# Mutations in a minibinder against a YopX protein domain-containing protein

The target is a YopX protein domain-containing protein.

Target sequence: MYDRTITVFNRSGSEKNGFVWFPTIIDGVDLVVDKGAVMAKTGLSDADKANLHIRYISIEGRPLVEGKSYLLPKEWNAQTYEGKMLSITFNEGHDFFIEGEYPEEVIVEDESIYANGLLSYMKSKYDNVFKINTVGKYNLIPHFEIGGE

Starting binder sequence: DKKELIRKMSEILKELMETEPENLKEAYEKYKEFQKLEAKFYRYFKKKSDDIKARRVLRKLGNRLFYAIVRNDRKGISEVAKEFLKELEKLQ

In silico complex, binder last:
Amino acid sequence: MYDRTITVFNRSGSEKNGFVWFPTIIDGVDLVVDKGAVMAKTGLSDADKANLHIRYISIEGRPLVEGKSYLLPKEWNAQTYEGKMLSITFNEGHDFFIEGEYPEEVIVEDESIYANGLLSYMKSKYDNVFKINTVGKYNLIPHFEIGGE
Amino acid sequence: DKKELIRKMSEILKELMETEPENLKEAYEKYKEFQKLEAKFYRYFKKKSDDIKARRVLRKLGNRLFYAIVRNDRKGISEVAKEFLKELEKLQ
Repeated sequence: MYDRTITVFNRSGSEKNGFVWFPTIIDGVDLVVDKGAVMAKTGLSDADKANLHIRYISIEGRPLVEGKSYLLPKEWNAQTYEGKMLSITFNEGHDFFIEGEYPEEVIVEDESIYANGLLSYMKSKYDNVFKINTVGKYNLIPHFEIGGE
Repeated sequence: DKKELIRKMSEILKELMETEPENLKEAYEKYKEFQKLEAKFYRYFKKKSDDIKARRVLRKLGNRLFYAIVRNDRKGISEVAKEFLKELEKLQ
């Protein structure tokens, strides 16, 4: 059911130059969370998993999410600062999302204000914070399927 | 130049209100130009509470405008554009 809201954080930059995070709030997504807390008794990490479905619209062959152009991860990272604000990506192993709206809907230009980076901070503060680990794009029924942990 | 960005954004919103809707390509090209100005305009916003609220309002209006355009909803385009103009006037 496409009735949830999430915020995707797209990561730009490098360890050398510092990471900058570009948030995008996406309304009307389908989010299913599989709690793995039972497995923690065996000494395994809590492996909560998310299955996220995001619809997209194509205009003249260009896929859009929340009015932003979808770009492949390398293409997105090649954009200017303003180009990154106008676009969105889903970069496996780098980007993450949270359920809900990020209270400060602004670019996080200095993640060093968070002791261990933004993702670690978000996981320590909130439930339902997931690093993106798989991305599929489907054209017959236009949507993305995103797996997160 | 904040005032110049507001002026240019306002002109595009007025043009969208007057654009015949049967040409989706024309409306979408105006929307793309508007988005480029909007991105530059958002750089004037700080992490202060009032600025965050204003950005959130404008971002939601931008999404409503986008969906009105792709749905060919002329009444919706006009309504959202008028609302957007009012919000821009507050920020001058």

All structures, and the effect of every sequence change, are inferred from computer predictions rather than measured.

## 1. Gln35Tyr + Arg43Gln

Calculations indicate that Gln35Tyr + Arg43Gln strongly disfavors complex formation relative to the starting design. Both positions lie on binder helix 2. Gln35 hydrogen-bonds to the backbone of target Gly67 and rests against target Leu86, while Arg43 lies against target Tyr81 and forms a salt bridge with target Glu82. The mutations add a bulky ring and remove a charge, but the variant cannot be placed reliably on the target, and their effects cannot be separated.

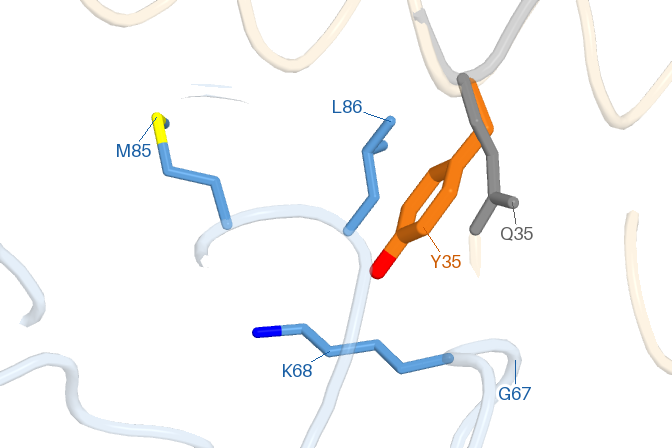
Gln35Tyr overlaid on the earlier pose near target Gly67, Lys68 and Leu86, with the old side chain gray, the new one orange and target residues blue. Each close-up shows one of several predicted models, with close polar atoms joined by dashes; the text follows the consensus of the predictions, so the two can differ.

## 2. Gln35Val

The Gln35Val substitution is predicted to reduce affinity sharply. Again no dependable pose emerges, and this time binder position 35 alone is responsible. Valine is short, branched and unable to hydrogen-bond through its side chain, so the starting design may rely on glutamine's reach and polar tip near target Gly67.

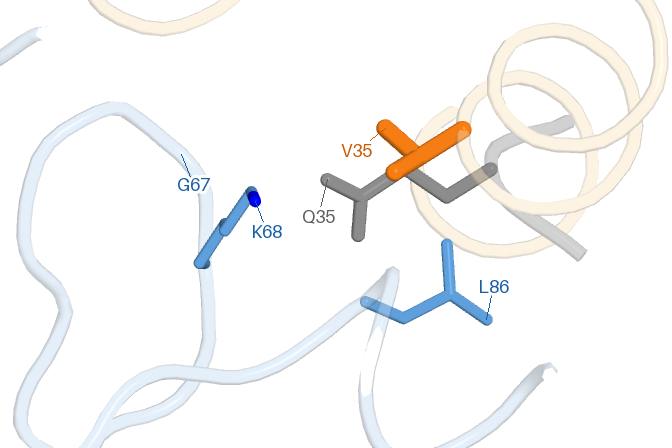
Gln35Val beside target Gly67, Lys68 and Leu86.

## 3. Tyr31His + Arg59Gly

For Tyr31His + Arg59Gly, the computed verdict is highly detrimental. Binder Tyr31, on helix 2, only grazes target Gly67. Binder Arg59, on helix 3, hydrogen-bonds to the backbone of target Glu66, despite lying near the like charge of target Lys68. Glycine gives up that bond and tends to destabilize helices. This is a plausible cause, but the variant's placement is uncertain and the histidine may contribute.

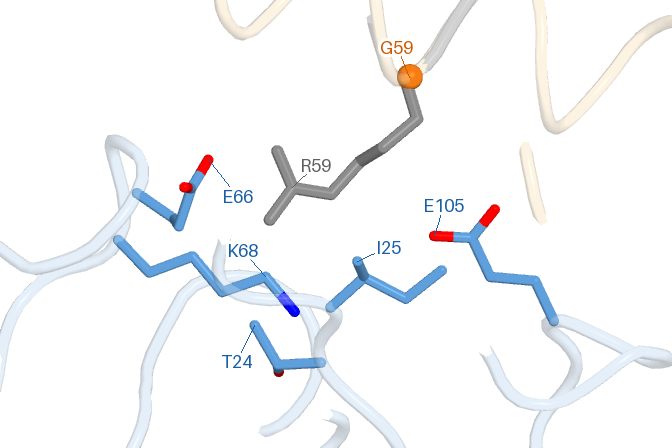
Arg59Gly overlaid on the earlier pose near target Glu66, Lys68 and Glu105.

## 4. Arg59Ile + Asn63Glu

Once Arg59Ile + Asn63Glu is made, the binder is expected to grip the target far more loosely. The original residues, a turn apart on helix 3, both hydrogen-bond to target Glu66. Isoleucine cannot do so, and glutamate would bring a negative charge toward an acidic partner. With no trustworthy pose, both explanations remain conjecture, and the starting design is still the current lead.

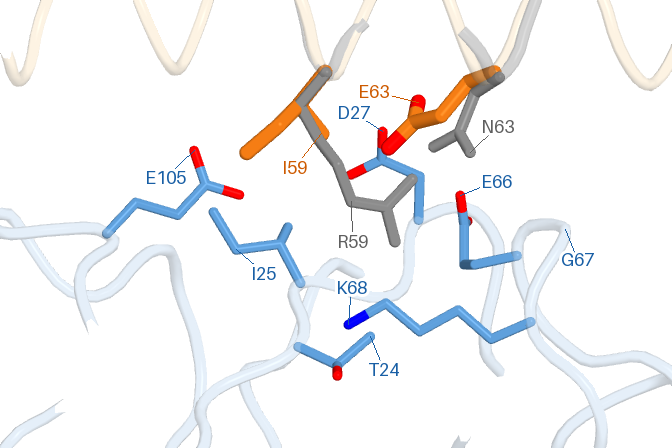
Arg59Ile + Asn63Glu overlaid on the earlier pose near target Asp27, Glu66 and Lys68.

## 5. Arg56Tyr + Tyr67Lys

The binder with Arg56Tyr + Tyr67Lys is a stronger predicted hit than the current lead. On helix 3, Arg56 forms a salt bridge with target Glu101. Tyrosine replaces this with a hydrogen bond and lays its ring against target Glu101 and Pro103, combining polar recognition with packing.

Binder Tyr67 rests on target Ile57, whereas Lys67 finds no steady partner here. Binder Phe66 now reaches that isoleucine, binder Leu24 meets target Ile59, and binder Lys47 leaves target Val106. This comparison cannot divide the credit, and both mutations are carried forward.

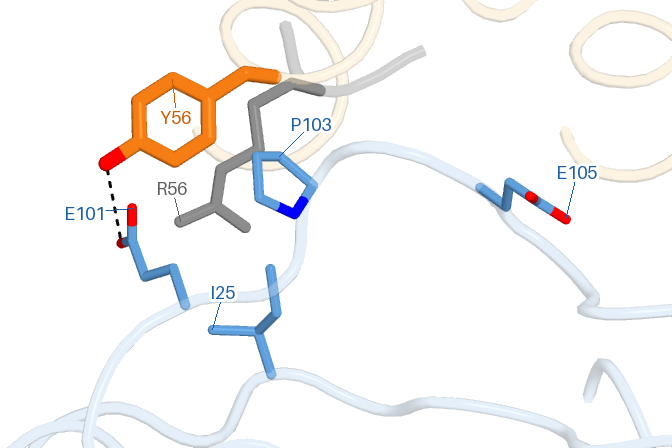
Arg56Tyr beside target Ile25, Glu101, Pro103 and Glu105.

## 6. Asn63Val

Consider Asn63Val, which is predicted to help binding. This helix 3 position loses its hydrogen bond to target Glu66 but still lies against that residue. Elsewhere, binder Ala39, Ile52 and Tyr56 gain contact with target Glu82, Val106 and Glu104, respectively, while binder Arg55 leaves Val106. An exposed hydrogen bond competes with water and may be worth little, so a compact nonpolar side chain may serve better. Val63 joins the current lead.

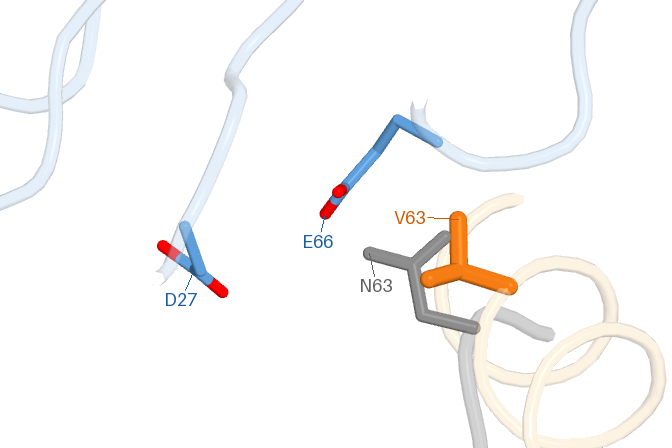
Asn63Val beside target Asp27 and Glu66.

## 7. Gln35Arg + Arg43Met

Calculations indicate that Gln35Arg + Arg43Met heavily disfavors the complex. Binder Arg35 still touches target Leu86, but it lacks the bond to target Gly67 and brings a positive charge close to target Lys68. Binder Met43 only brushes target Glu82, forfeiting the salt bridge. Binder Ala39, Tyr56 and Arg59 also lose packing. Repulsion and the lost ion pair could both contribute, and neither mutation is kept.

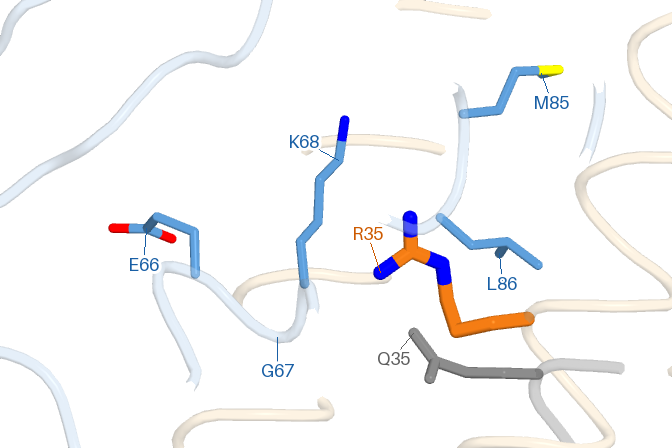
Gln35Arg beside target Gly67, Lys68 and Leu86.

## 8. Phe34Val + Ala39Val

The Phe34Val + Ala39Val substitutions are predicted to enhance affinity greatly. Both lie on helix 2. Binder Ala39 touches Glu82 and Leu86 on a target helix, and valine extends that contact to target Met85. Its extra methyl groups plausibly fill out this largely nonpolar patch. Binder position 34 makes no steady target contact with either side chain, although an indirect contribution cannot be excluded.

Binder Gln35 loses its hydrogen bond to target Gly67, so that bond is evidently dispensable in this setting. The double mutant becomes the current lead.

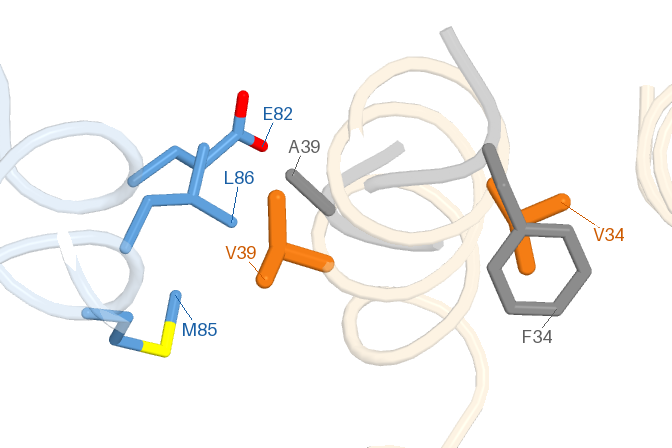
Phe34Val + Ala39Val with target Glu82, Met85 and Leu86.

## 9. Tyr31Trp + Val57Lys

The computed verdict on Tyr31Trp + Val57Lys is inconsequential. In the current lead, binder Tyr31 hydrogen-bonds to the backbone of target Gly67, and tryptophan instead leans against that glycine. Binder position 57, on helix 3, has no lasting target contact before or after. Binder Lys60 gains salt bridges with target Asp27 and Glu101, and binder Tyr56 trades packing on target Glu105 for a hydrogen bond to Glu101. These exchanges bring no net benefit and are not adopted.

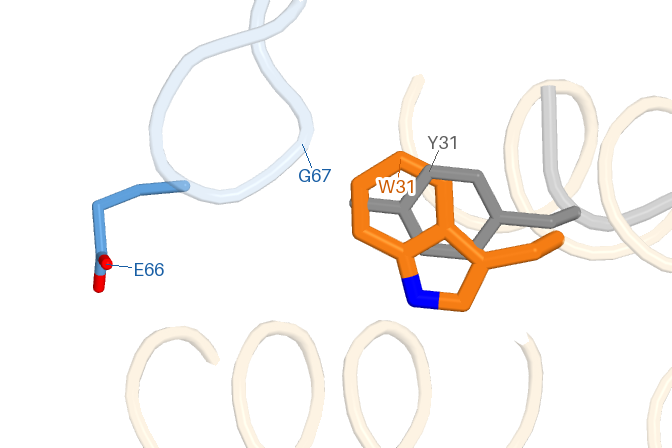
Tyr31Trp beside target Glu66 and Gly67.

## 10. Asn23Asp + Glu29Arg

With Asn23Asp + Glu29Arg, the binder is expected to hold the target about as tightly as the current lead does. Binder position 23, in a loop, stays out of contact. On helix 2, Glu29 sits near the like charge of target Glu60, and arginine turns that encounter into a salt bridge. However, binder Lys25 loses its own bridge to Glu60, so one ion pair appears simply to replace another. The current lead is unchanged.

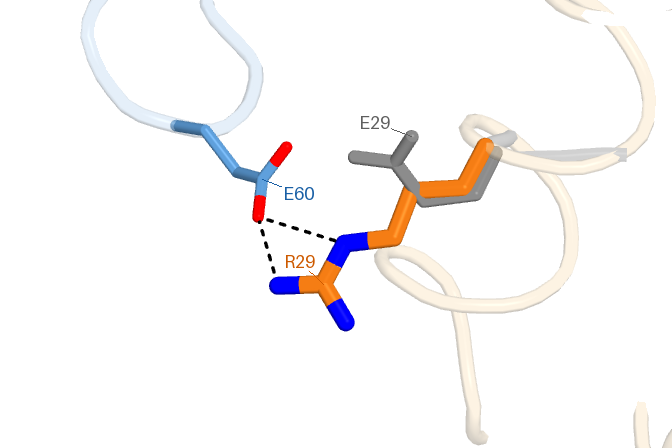
Glu29Arg beside target Glu60.

## 11. Lys8Arg

The binder with Lys8Arg is predicted to be a hit comparable to the current lead. Neither side chain at this helix 1 position engages the target, and the positive charge is conserved, so little change would be expected. Lys8 stays.

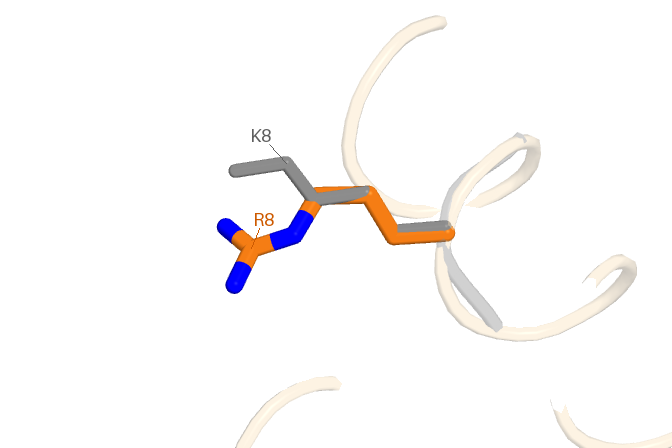
Lys8Arg, with no target residue close enough to be drawn.

## 12. Arg43Val + Arg59Lys

Consider Arg43Val + Arg59Lys, which leaves predicted binding essentially unchanged. Binder Val43 rests on target Tyr81 and gives up the salt bridge to target Glu82, which binder Lys40 takes over. In the current lead, binder Arg59 bonds to the backbone of target Glu66, lies against target Lys68 and pairs with target Glu105. Of these partners, lysine keeps only Glu105, retaining the salt bridge.

Binder Lys36 also reaches target Leu86, and binder Tyr42 bonds to the backbone of target Ile107. Both arginines thus appear replaceable when the ion pairs survive, although they remain in the current lead.

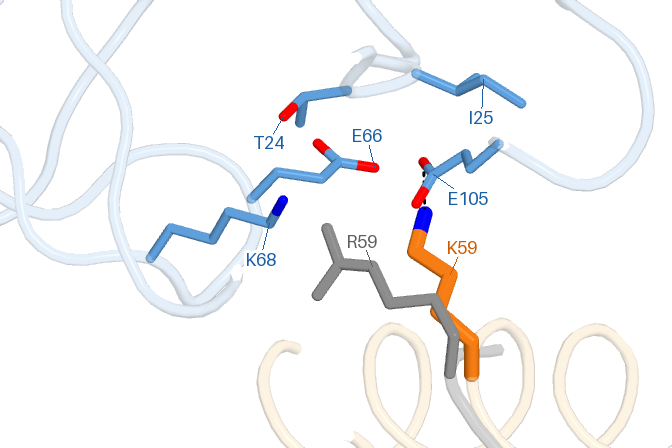
Arg59Lys beside target Glu66, Lys68 and Glu105.

## 13. Arg43Val + Arg59Phe

Calculations indicate that Arg43Val + Arg59Phe strongly disfavors association relative to the current lead. Binder Val43 again meets target Tyr81, and binder Lys40 and Tyr42 again engage target Glu82 and Ile107. Binder Phe59, however, makes only glancing contact with target Glu105, and binder Tyr31 loses its bond to target Gly67.

This design differs from the preceding one only at position 59, which isolates phenylalanine as much poorer than lysine. The site probably needs a long, flexible, positive side chain, consistent with the earlier designs bearing glycine or isoleucine.

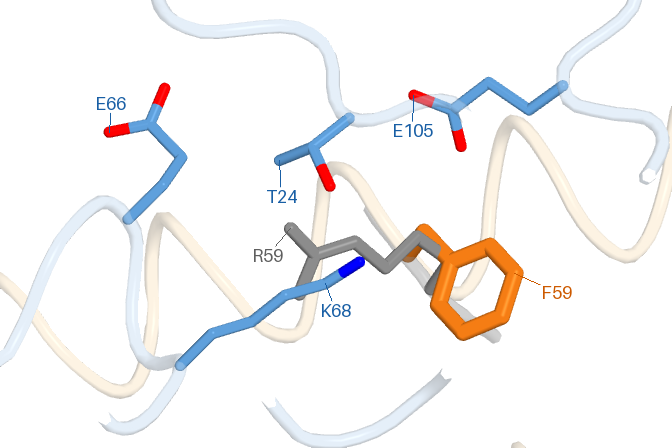
Arg59Phe beside target Glu66, Lys68 and Glu105.

## 14. Tyr56Glu + Arg59His

The Tyr56Glu + Arg59His substitutions are predicted to reduce affinity severely. In the current lead, binder Tyr56 lies across target Ile25, Glu104 and Glu105. Glutamate would put a negative charge against this acidic loop, while histidine, short and mostly neutral, is a poor stand-in for binder Arg59. No reliable pose is available to test either explanation, and the pair is discarded.

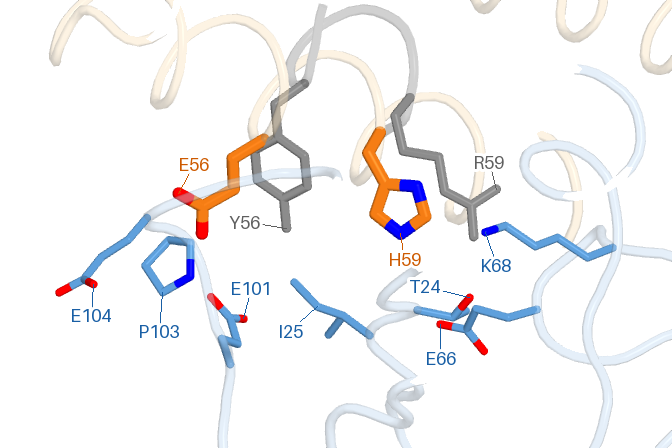
Tyr56Glu + Arg59His with target Ile25, Glu66, Lys68, Glu101 and Glu104.

## 15. Leu58Val

For Leu58Val, the computed verdict is detrimental. This helix 3 residue has no steady target contact in either form, and binder Gln35, Lys36 and Tyr42 actually gain interactions. The contacts therefore do not explain the loss. Valine's smaller size and lower helix propensity may unsettle the binder itself, and Leu58 is retained.

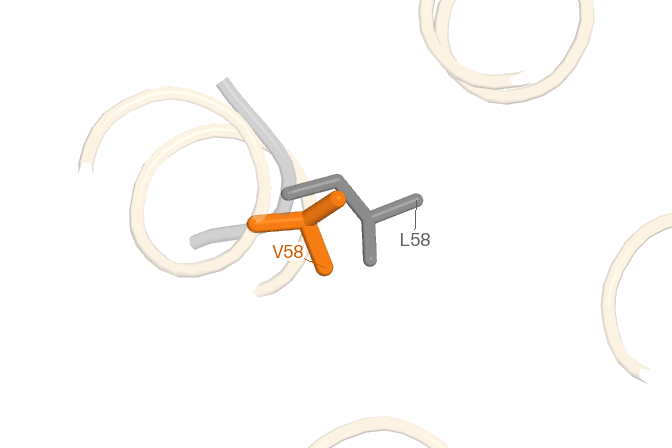
Leu58Val, with no target residue close enough to be drawn.

## 16. Tyr56Arg

Once Tyr56Arg is made, the binder is expected to grip more loosely than the current lead. The restored arginine forms salt bridges with target Glu101 and Glu105 but gives up the ring's packing on target Ile25, Glu104 and Glu105. Binder Phe66 also slips off target Ile57. This single reversion supports a contribution from Tyr56, which stays, and suggests that broad packing here is worth more than exposed ion pairs.

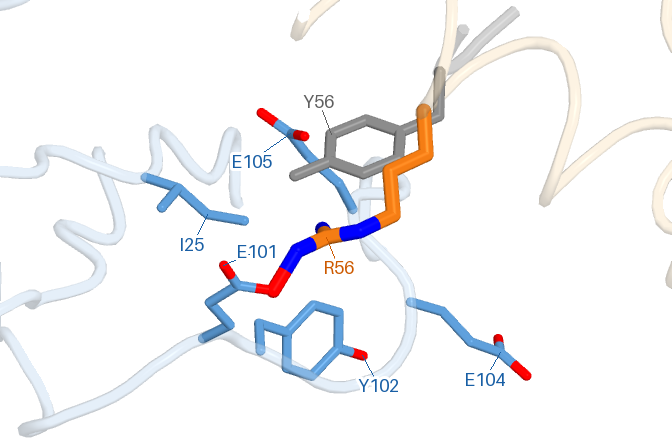
Tyr56Arg beside target Ile25, Glu101, Glu104 and Glu105.

## 17. Val39Gln + Phe66Tyr

The binder with Val39Gln + Phe66Tyr is a far weaker predicted hit, and it sits differently on the target. Binder Gln39 abandons target Glu82, Met85 and Leu86 and bonds to the backbone of target Gly67. On helix 3, binder Phe66 covers target Ile57, Leu64 and Gly67, whereas tyrosine keeps only Ile57. Both mutations introduce polar groups at largely nonpolar contacts, which may explain the shift, but their individual costs are unknown. Neither is kept.

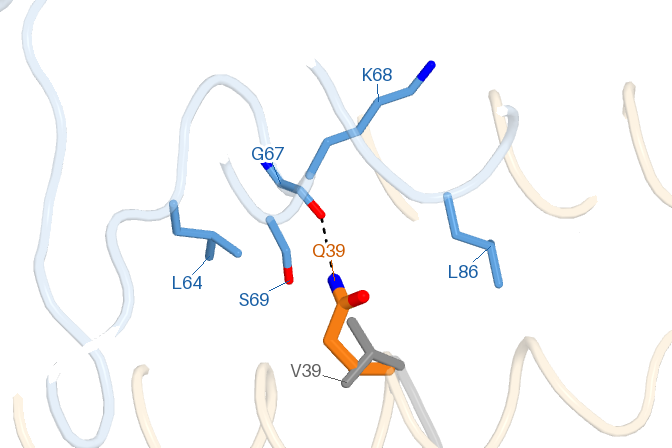
Val39Gln with the old binder overlaid on the new pose, near target Leu64, Gly67, Lys68 and Leu86.

## What the target favors

The best design overall is design 8, carrying Phe34Val + Ala39Val + Arg56Tyr + Asn63Val + Tyr67Lys. Its interface is modelled with confidence, and its predicted binding is far better than that of the starting design.

Final binder sequence: DKKELIRKMSEILKELMETEPENLKEAYEKYKEVQKLEVKFYRYFKKKSDDIKARYVLRKLGVRLFKAIVRNDRKGISEVAKEFLKELEKLQ

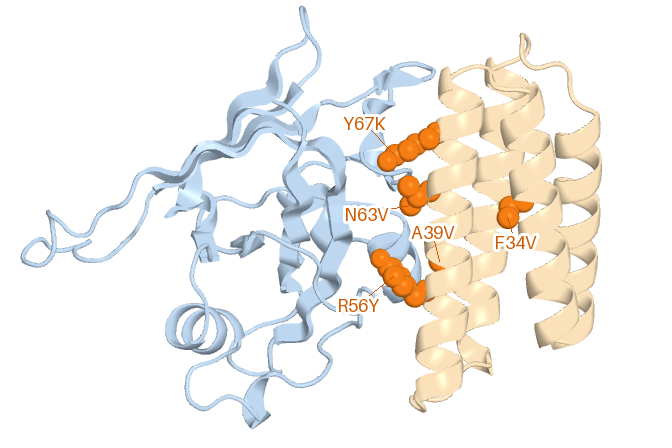
The whole final complex, with the target pale blue, the binder pale orange and side chains that differ from the start as orange spheres.

The predictions favor an interface built on binder helices 2 and 3, with nonpolar packing at two patches. At one, a compact hydrophobic residue such as binder Val39 meets target Met85 and Leu86, assisted by binder Tyr42. At the other, binder Leu24, Tyr28, Phe66 and Val70 cover target Ile57, Ile59 and Leu64, although only position 66 among these is tested by mutation.

Along the target's acidic loops, the preferred side chain depends on position. The predictions favor tyrosine over arginine at binder position 56, valine over asparagine at 63, and arginine or lysine at 59, within reach of target Glu105. Binder Lys25, Arg43 and Lys67 pair with target Glu60, Glu82 and Glu66, respectively, but the first two bridges can pass to neighboring residues, and extra ion pairs do not reliably help.

The predictions argue against uncharged residues at binder position 59 and against shortening Leu58. They also favor keeping Gln35, since every design that replaces it fares much worse, even though its hydrogen bond is not always present. On the less certain evidence of paired mutations, they discourage acidic residues at binder positions 56 and 63 and added polar groups at 39 and 66.